Side-chain swaps in a minibinder for a Bacteroidales protein

The target is the large polyvalent protein-associated domain-containing protein from Bacteroidales, possibly a single domain of it.

Target sequence: MDFKEIPTDCSREAIKIREKIIKDYYAQWISEHPDKKIWNKNLGAYIHIKFLSINETYEKASRRYESTLAVLNLTEVLEKAVKVGECPAKRNTRNQKQFEKLYMMQFGNVKLTVGLQRSNQELVQYCITVPQQQSKVK

Starting binder: QLSEYVTESLLEQIIIEYGMTEEEARKAYENAAKKPSPIVMAQDENGEVVPMYLFIFDDLPGDPGWVLVEVQ

Predicted structure:
């Protein structure tokens, strides 16, 4: 995958370009991983990639260059992220109704949210971002 | 207990990361601050495992928000 032409600025045009890069990357990643899952060492379980994973991630991760780069390292993020917390899923949101709870996971400065599906107890990648850094905090 | 400077930086992060208004972010933070925040061992930007407060924001539209703040 060639990543050398990823724009770094915060313009609307740059965000749209990064959205396409992320969507294309997921399509390629899925073609390379037909079972659509990666074993996570910390959880001792597979994390699955589904259509929801793509939709929740491309809108948020494209907003920042660093978040886009994190998505382009998807396999390592999914493999190595470590659970730091969990919360109940919100029952009144369309995208969270399928989940019983969400796991909050970290790989370096990368934040990964994973949902536990009620119907089959599978873990599904929900969202990946890298938070904006402050000069003195985080 | 967080300083005013750290609180404002946290609000900016929430606004940008989750695409919410300043009003929504302040309400979410106020609700989160009413609860004790657990301290977890998490990686800082250099990969070093240090203690951090985990703040979970239950009032966000859509996804639950969460942030890590290094214990000082």
């Amino acid at each position: 995958m060639d990543f050398k032409e990823i724009p770094t600025d915060c313009s609307r045009e740059a965000i749209k370009i990064r959205e396409k890069i992320i969507k294309d990357y997921y399509a390629q990643w899925i073609s390379e991983h037909p079972d659509k899952k990666i074993w996570n060492k910390n959880l001792g379980a597979y994390i699955h990639i589904k259509f929801l994973s793509i939709n929740e991630t491309y809108e948020k991760a494209s907003r920042r260059y660093e978040s886009t780069l994190a998505v382009l390292n998807l396999t390592e993020v999914l493999e190595k992220a470590v659970k730091v917390g969990e919360c109940p899923a919100k029952r009144n949101t369309r995208n969270q109704k399928q989940f019983e709870k969400l796991y909050m996971m970290q790989f370096g400065n990368v934040k990964l949210t994973v949902g536990l599906q009620r119907s089959n107890q599978e873990l599904v990648q929900y969202c990946i971002t890298v938070p904006q850094q402050q000069s003195k905090v985080k | 207990q967080l300083s005013e400077y750290v609180t404002e930086s946290l609000l900016e992060q929430i606004i940008i990361e989750y695409g919410m208004t300043e009003e929504e972010a302040r309400k979410a933070y106020e609700n989160a601050a009413k609860k004790p925040s657990p301290i977890v061992m998490a990686q800082d930007e250099n990969g070093e495992v240090v203690p951090m407060y985990l703040f979970i924001f239950d009032d966000l539209p859509g996804d639950p928000g969460w942030v890590l703040v290094e214990v000082q």

Every structure and binding outcome here is a prediction, with no measured affinity behind it.

Q: Swapping the binder's p.Asp58Ala and p.Asp63Asn together would impair predicted recognition of the target. True?

A: Not true; predicted recognition stays steady. In the starting binder, Asp58 on strand 2 hydrogen-bonds through its backbone to target Lys90, and Asp63 on strand 3 rests against target Tyr126. The variant cannot be placed reliably, so its contacts offer no explanation. The parent, meaning the best design so far and the base for each step, stays unchanged.

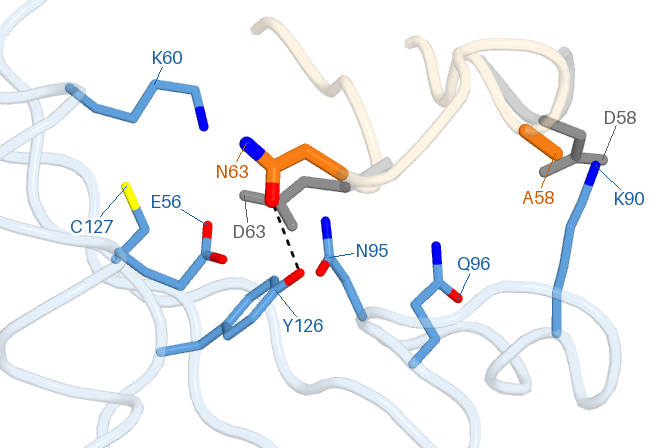
p.Asp58Ala and p.Asp63Asn near target Lys90 and Tyr126, with old side chains gray, new ones orange and target residues blue. Throughout, dashed lines are the polar contacts of just the one model drawn; only those that persist from model to model count as bonds in the text.

Q: Would p.Ser9Thr strengthen the binder's modelled grip?

A: No, predicted binding stays roughly where it was. Ser9 on helix 1 leans on target Gln134, which threonine only grazes. That contact seems to matter little, and serine stays.

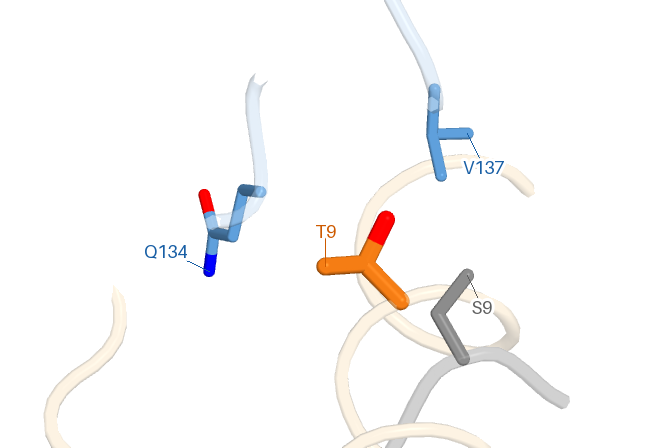
p.Ser9Thr beside target Gln134 and Val137.

Q: Can you say whether p.Ser9Asn with p.Ile56Tyr raises predicted binding?

A: It doesn't; predicted binding is flat. The parent's Ser9 meets target Gln134, and its Ile56 on strand 2 makes a hydrophobic contact with target Met104. The variant's pose is too uncertain to show how the bulkier tyrosine fits. Neither swap is kept.

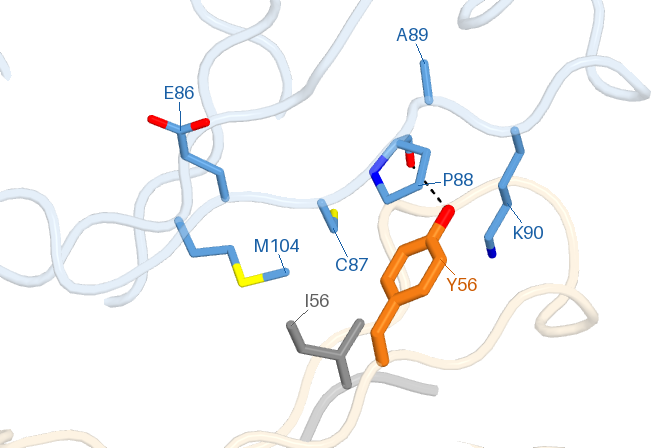
p.Ile56Tyr near target Cys87, Lys90 and Met104.

Q: What does p.Gly19Asp do to predicted binding?

A: It strengthens predicted binding. Gly19, in the loop after helix 1, has no lasting target contact. Aspartate lies against target Arg63 and forms a salt bridge with it, while binder Tyr18 settles onto target Lys60. Offering a negative charge to this basic target helix probably explains the gain. This design becomes the parent.

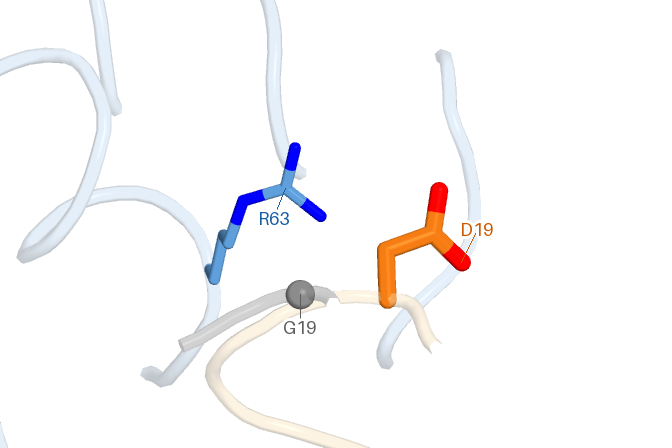
p.Gly19Asp beside target Arg63.

Q: Is p.Ser9Asn with p.Glu12Gln positive, negative or null for predicted affinity?

A: Negative, most likely. On helix 1, position 9 loses its faint touch on target Gln134, and position 12, previously free, now brushes that residue. Binder Gln13 and Tyr18 lose their packing on target Pro131 and Lys60, respectively. Those losses may explain the decline, but neither swap can be singled out. Both are dropped.

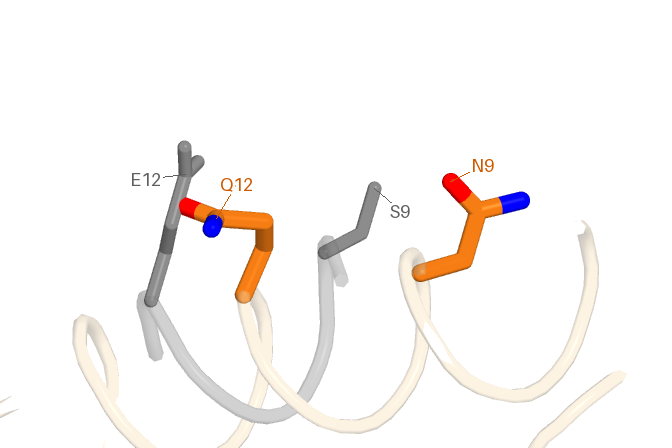
p.Ser9Asn and p.Glu12Gln, with the old binder laid onto the new pose and no target residue close enough to draw.

Q: Combining p.Ser9Asn with p.Glu17Asp would impair modelled recognition. True?

A: Not true; modelled recognition holds steady. Asn9 skims the target around Gln134, much as serine does. Glu17 on helix 1 is now only loosely near target Arg64, Lys111 and their neighbours, whereas the shorter Asp17 forms a salt bridge with Arg64. The new bridge brings no clear benefit, and the parent stands.

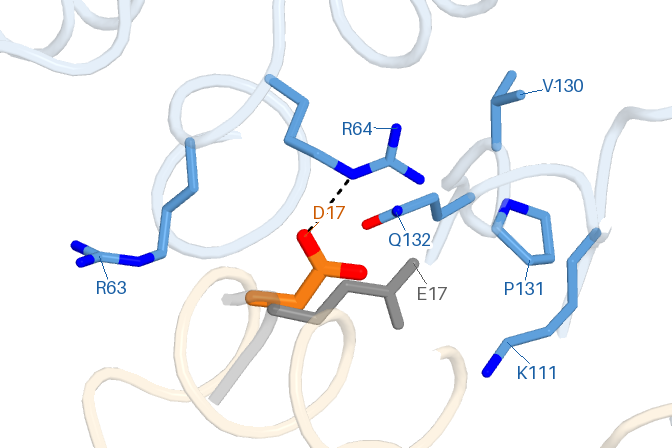
p.Glu17Asp among target Arg63, Arg64, Lys111 and Pro131.

Q: Would p.Ile16Ser with p.Glu45Ser tighten the predicted grip?

A: No, the predicted grip weakens. Position 16 on helix 1 trades packing on target Arg64 for a hydrogen bond to target Gln132, and loop position 45 lets go of target Lys136. The pose shifts. Binder Glu17 and Asp63 gain salt bridges to target Lys111 and Lys60, but Asp63 also nears the like-charged target Glu56. Binder Gln13 and Tyr18 lose packing, and Asp58 loses its backbone bond. These costs apparently outweigh the gains, and the pair is discarded.

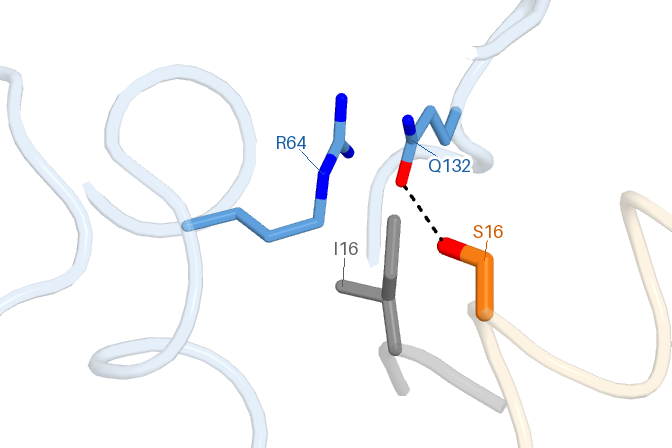
p.Ile16Ser near target Arg64 and Gln132.

Q: Can you say whether p.Val40Ile with p.Glu45Trp raises computed binding?

A: It doesn't; it lowers computed binding. On strand 1, Ile40 sits on target Val84 just as valine does. Trp45 leaves target Lys136 for Asn109 and Gln133, and binder Leu54 gains contact with target Met104. A large aromatic ring may suit that polar patch poorly, though the contacts do not settle which swap is responsible. Neither is retained.

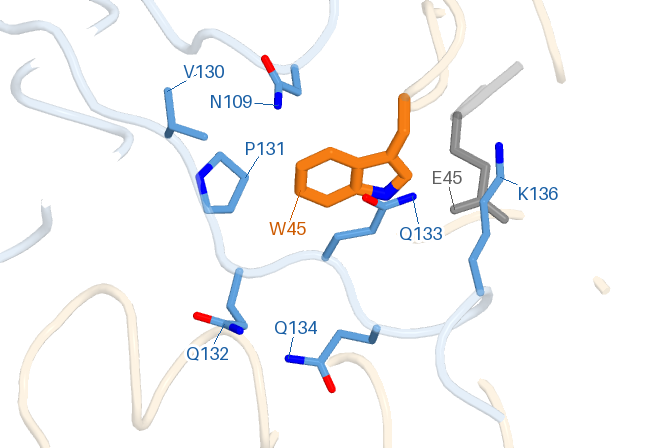
p.Glu45Trp near target Asn109, Gln133 and Lys136.

Q: What does p.Pro64Leu do to modelled binding?

A: It weakens modelled binding. Pro64 on strand 3 nestles against target Cys87, Leu102 and Thr113; leucine loses Thr113, and the pose moves. Binder Glu17 and Tyr18 gain bonds to target Lys111, and binder Trp66 to Thr113. However, binder Gly62 loses its backbone bond to target Gln96, and binder Gln13 and Tyr18 lose packing. In this parent, the rearrangement seems to cost more than it returns. Proline stays.

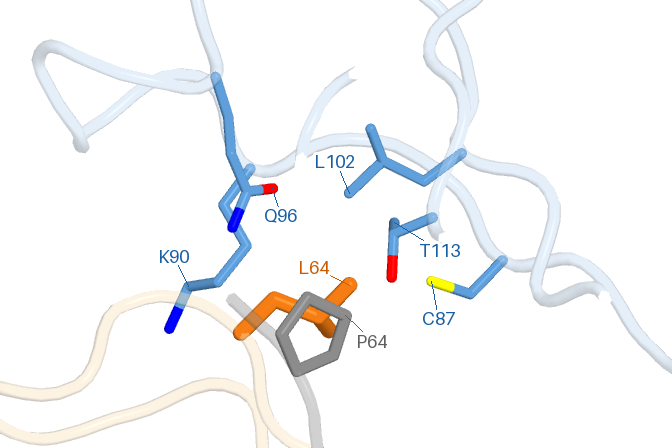
p.Pro64Leu beside target Cys87, Leu102 and Thr113.

Q: How would you rate p.Glu17Asp alone for predicted affinity: positive, negative or null?

A: Null, most likely. Aspartate again replaces glutamate's glancing contacts with a salt bridge to target Arg64. Either acid seems acceptable in this pose, and Glu17 remains.

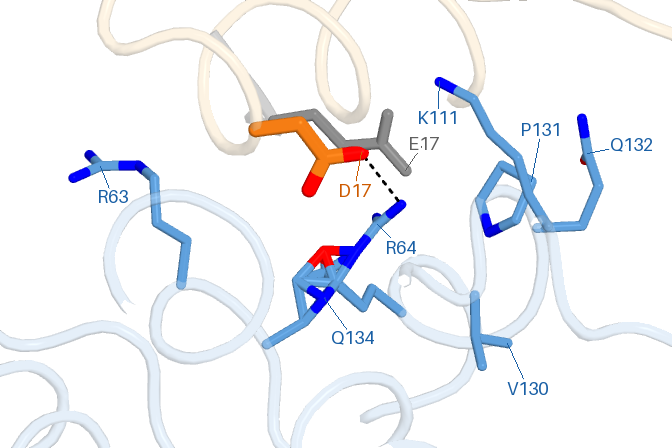
p.Glu17Asp near target Arg64, Lys111 and Gln132.

Q: Together, p.Gln13Glu, p.Glu45Ser, p.Pro61Lys and p.Pro64Leu would impair predicted recognition. True?

A: Not true; predicted recognition improves. Glu13 keeps glutamine's packing on target Pro131 and Gln132 and adds a hydrogen bond to the Gln132 backbone. Ser45 gives up target Lys136, and loop residue Lys61 loses proline's slight contact with target Lys60 and Lys90. Leu64 lies on hydrophobic target Leu102 and Met104.

As the pose shifts, binder Glu17 and Tyr18 bond to target Lys111, though Tyr18 leaves Lys60. Binder Asp58 and Leu60 lose their backbone bonds to target Lys90, but Asp58 gains a salt bridge there. No single swap can take the credit, and leucine's earlier showing suggests that context matters. All four enter the parent.

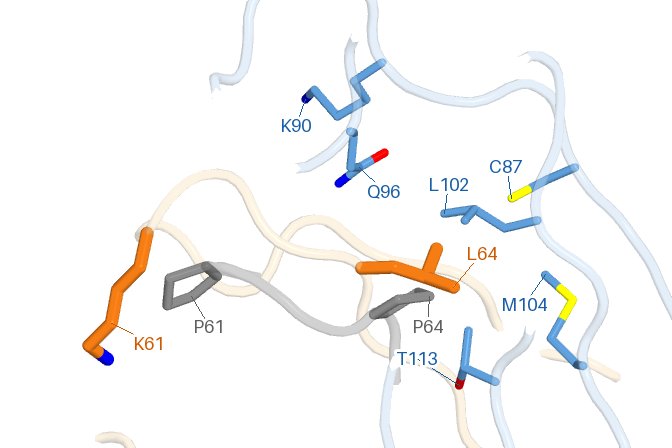
p.Pro64Leu and p.Pro61Lys near target Lys90, Leu102 and Met104.

Q: Would p.Ser9Asn with p.Ile16Ser strengthen the computed grip?

A: Yes, computed binding strengthens. Asn9 has no persistent contact where serine grazes target Gln134, and Ser16 lies against target Gln132 as isoleucine does. Elsewhere, binder Lys61 gains a salt bridge to target Glu59, and binder Asp63 meets target Tyr126. Binder Asp19, Ile56 and Gly62 each give up some contact. The swapped residues' own contacts do not explain the gain, but both are carried forward.

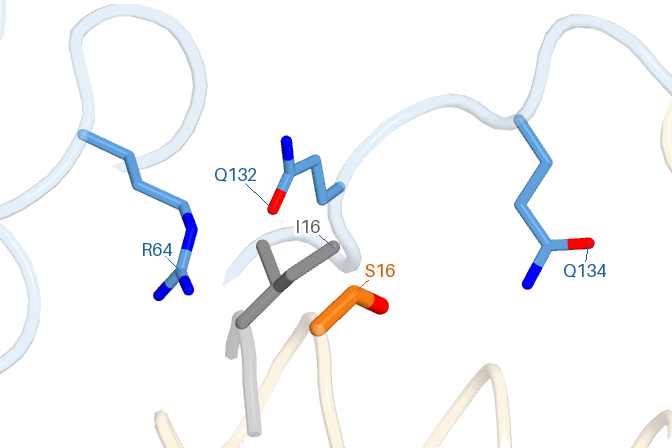
p.Ile16Ser near target Arg64, Gln132 and Gln134.

Q: Can you say whether p.Glu12Gln with p.Ile14Leu raises predicted binding?

A: It does, by prediction. Gln12 surrenders a salt bridge to target Lys136, and position 14, also on helix 1, stays clear of the target either way. Binder Glu13 gains packing on target Pro131 and a bond to the Gln132 backbone, and binder Asp19 settles back against target Arg63. Binder Glu17, Tyr18 and Asp63 each lose some contact. The benefit is probably indirect, perhaps from reseating the helix. Both swaps join the parent.

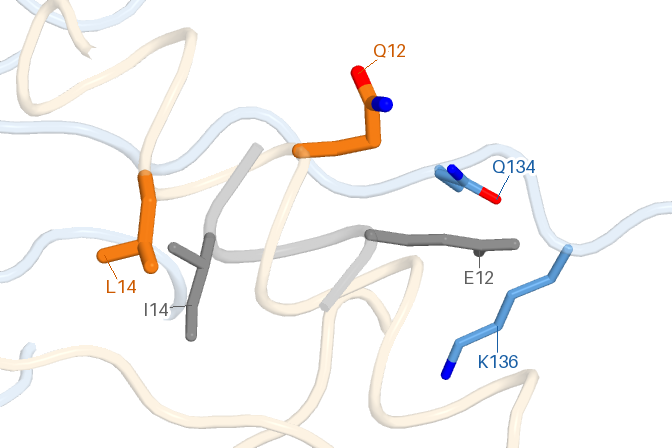
p.Glu12Gln and p.Ile14Leu, with target Gln134 and Lys136.

Q: What does p.Glu13Val do to computed binding?

A: It weakens computed binding. Glu13 lies along target Pro131 and Gln132 and hydrogen-bonds to the backbone of Gln132 and Gln133. Valine, short and nonpolar, keeps none of this. Binder Ser16, Asp19 and Ile56 also lose packing, despite new contacts elsewhere. This loop seems to need a side chain that can reach it and accept hydrogen bonds. Glu13 stays.

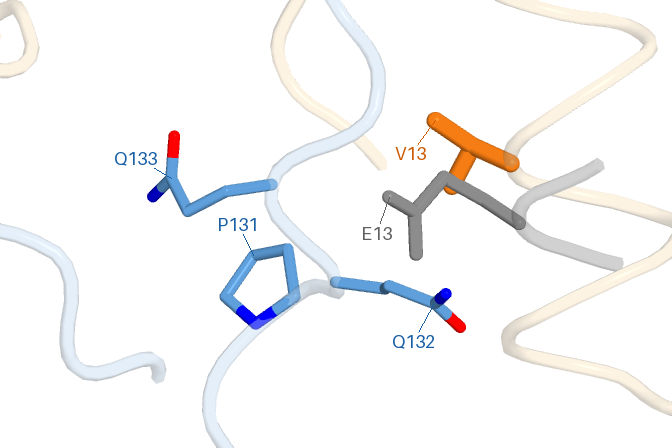
p.Glu13Val beside target Pro131, Gln132 and Gln133.

Q: Is p.Glu13Lys with p.Asp63Asn positive, negative or null for modelled affinity?

A: Strongly negative, most likely. Lysine has reach but cannot accept hydrogen bonds, and position 13 again loses its hold. Asp63 bonds to the backbone of target Arg94 and Asn95 and rests on Asn95 and Gln96; neutral Asn63 keeps only hydrogen bonding to Asn95. Binder Ser16 and Glu17 lose hydrogen bonds too. Loosening both target loops plausibly explains the large drop, though each swap's share is unknown. Both are rejected.

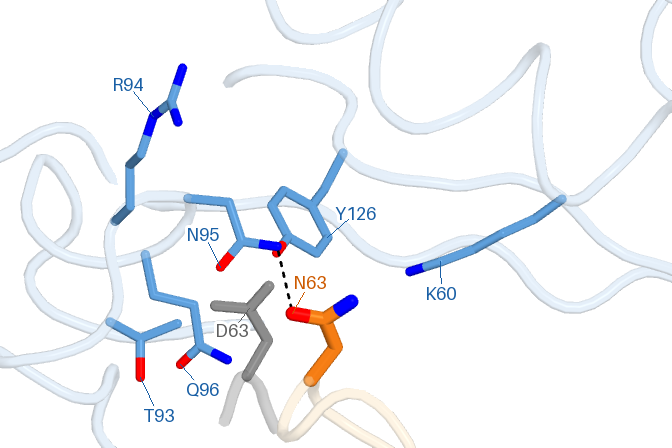
p.Asp63Asn near target Arg94, Asn95 and Gln96.

Q: Introducing p.Glu17Thr would impair predicted recognition. True?

A: True, predicted recognition is greatly impaired. Glu17 now forms a salt bridge with target Lys111 and a hydrogen bond with target Thr129; threonine merely rests on Thr129. Binder Glu13 and Tyr18 take up Lys111, but binder Asp63 loses much of its hold on the Arg94 loop. Since aspartate is tolerated in an earlier parent, the missing charge is a likely cause. Glu17 stays.

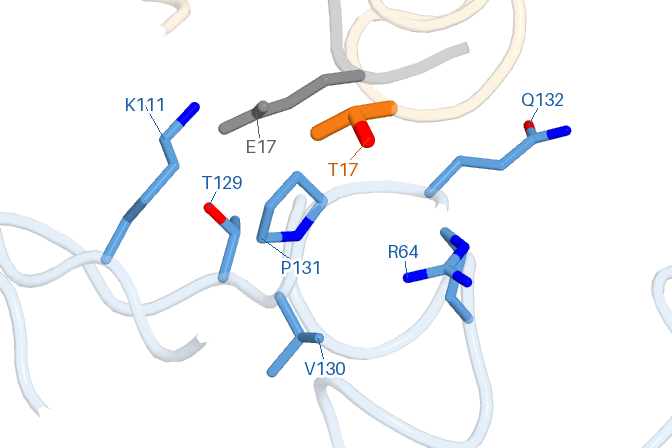
p.Glu17Thr near target Lys111 and Thr129.

The best design is the parent formed at step 13, predicted to bind far better than the start and with a confidently modelled interface. It carries p.Ser9Asn, p.Glu12Gln, p.Gln13Glu, p.Ile14Leu, p.Ile16Ser, p.Gly19Asp, p.Glu45Ser, p.Pro61Lys and p.Pro64Leu.

Final binder: QLSEYVTENLLQELISEYDMTEEEARKAYENAAKKPSPIVMAQDSNGEVVPMYLFIFDDLKGDLGWVLVEVQ

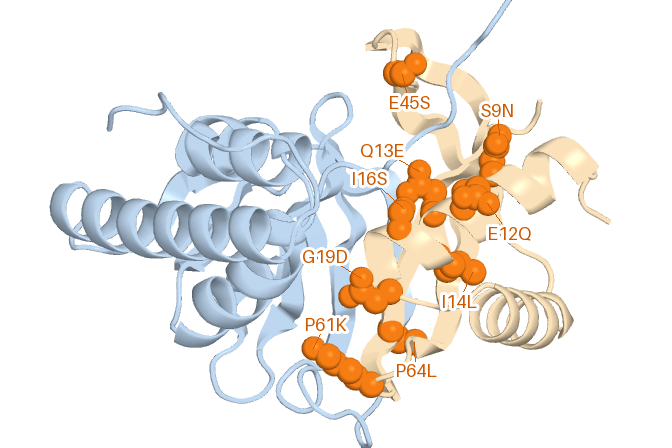
The whole final complex, with the target pale blue, the binder pale orange and side chains that differ from the start as orange spheres.

The predictions favor acidic side chains on and just after the binder's helix: Glu13 for the target backbone at Gln132 and Gln133, Glu17 for target Lys111, and Asp19 for target Arg63. Single swaps support each of these. With less direct evidence, they favor binder Asp63 at the target's Arg94 loop, and salt bridges from binder Asp44, Asp58 and Lys61 to target Lys136, Lys90 and Glu59, respectively.

On the binder's strands, the models favor hydrophobic Val40, Leu54, Ile56, Leu64 and Trp66 over the target patch of Val84, Cys87, Leu102 and Met104, with Gln43, Leu64 and Trp66 adding backbone hydrogen bonds. They argue against valine at 13, threonine at 17, and removing the acids at 13 and 63 together. They also caution against judging a swap out of context, since Leu64 lowers predicted binding alone yet belongs to the best design.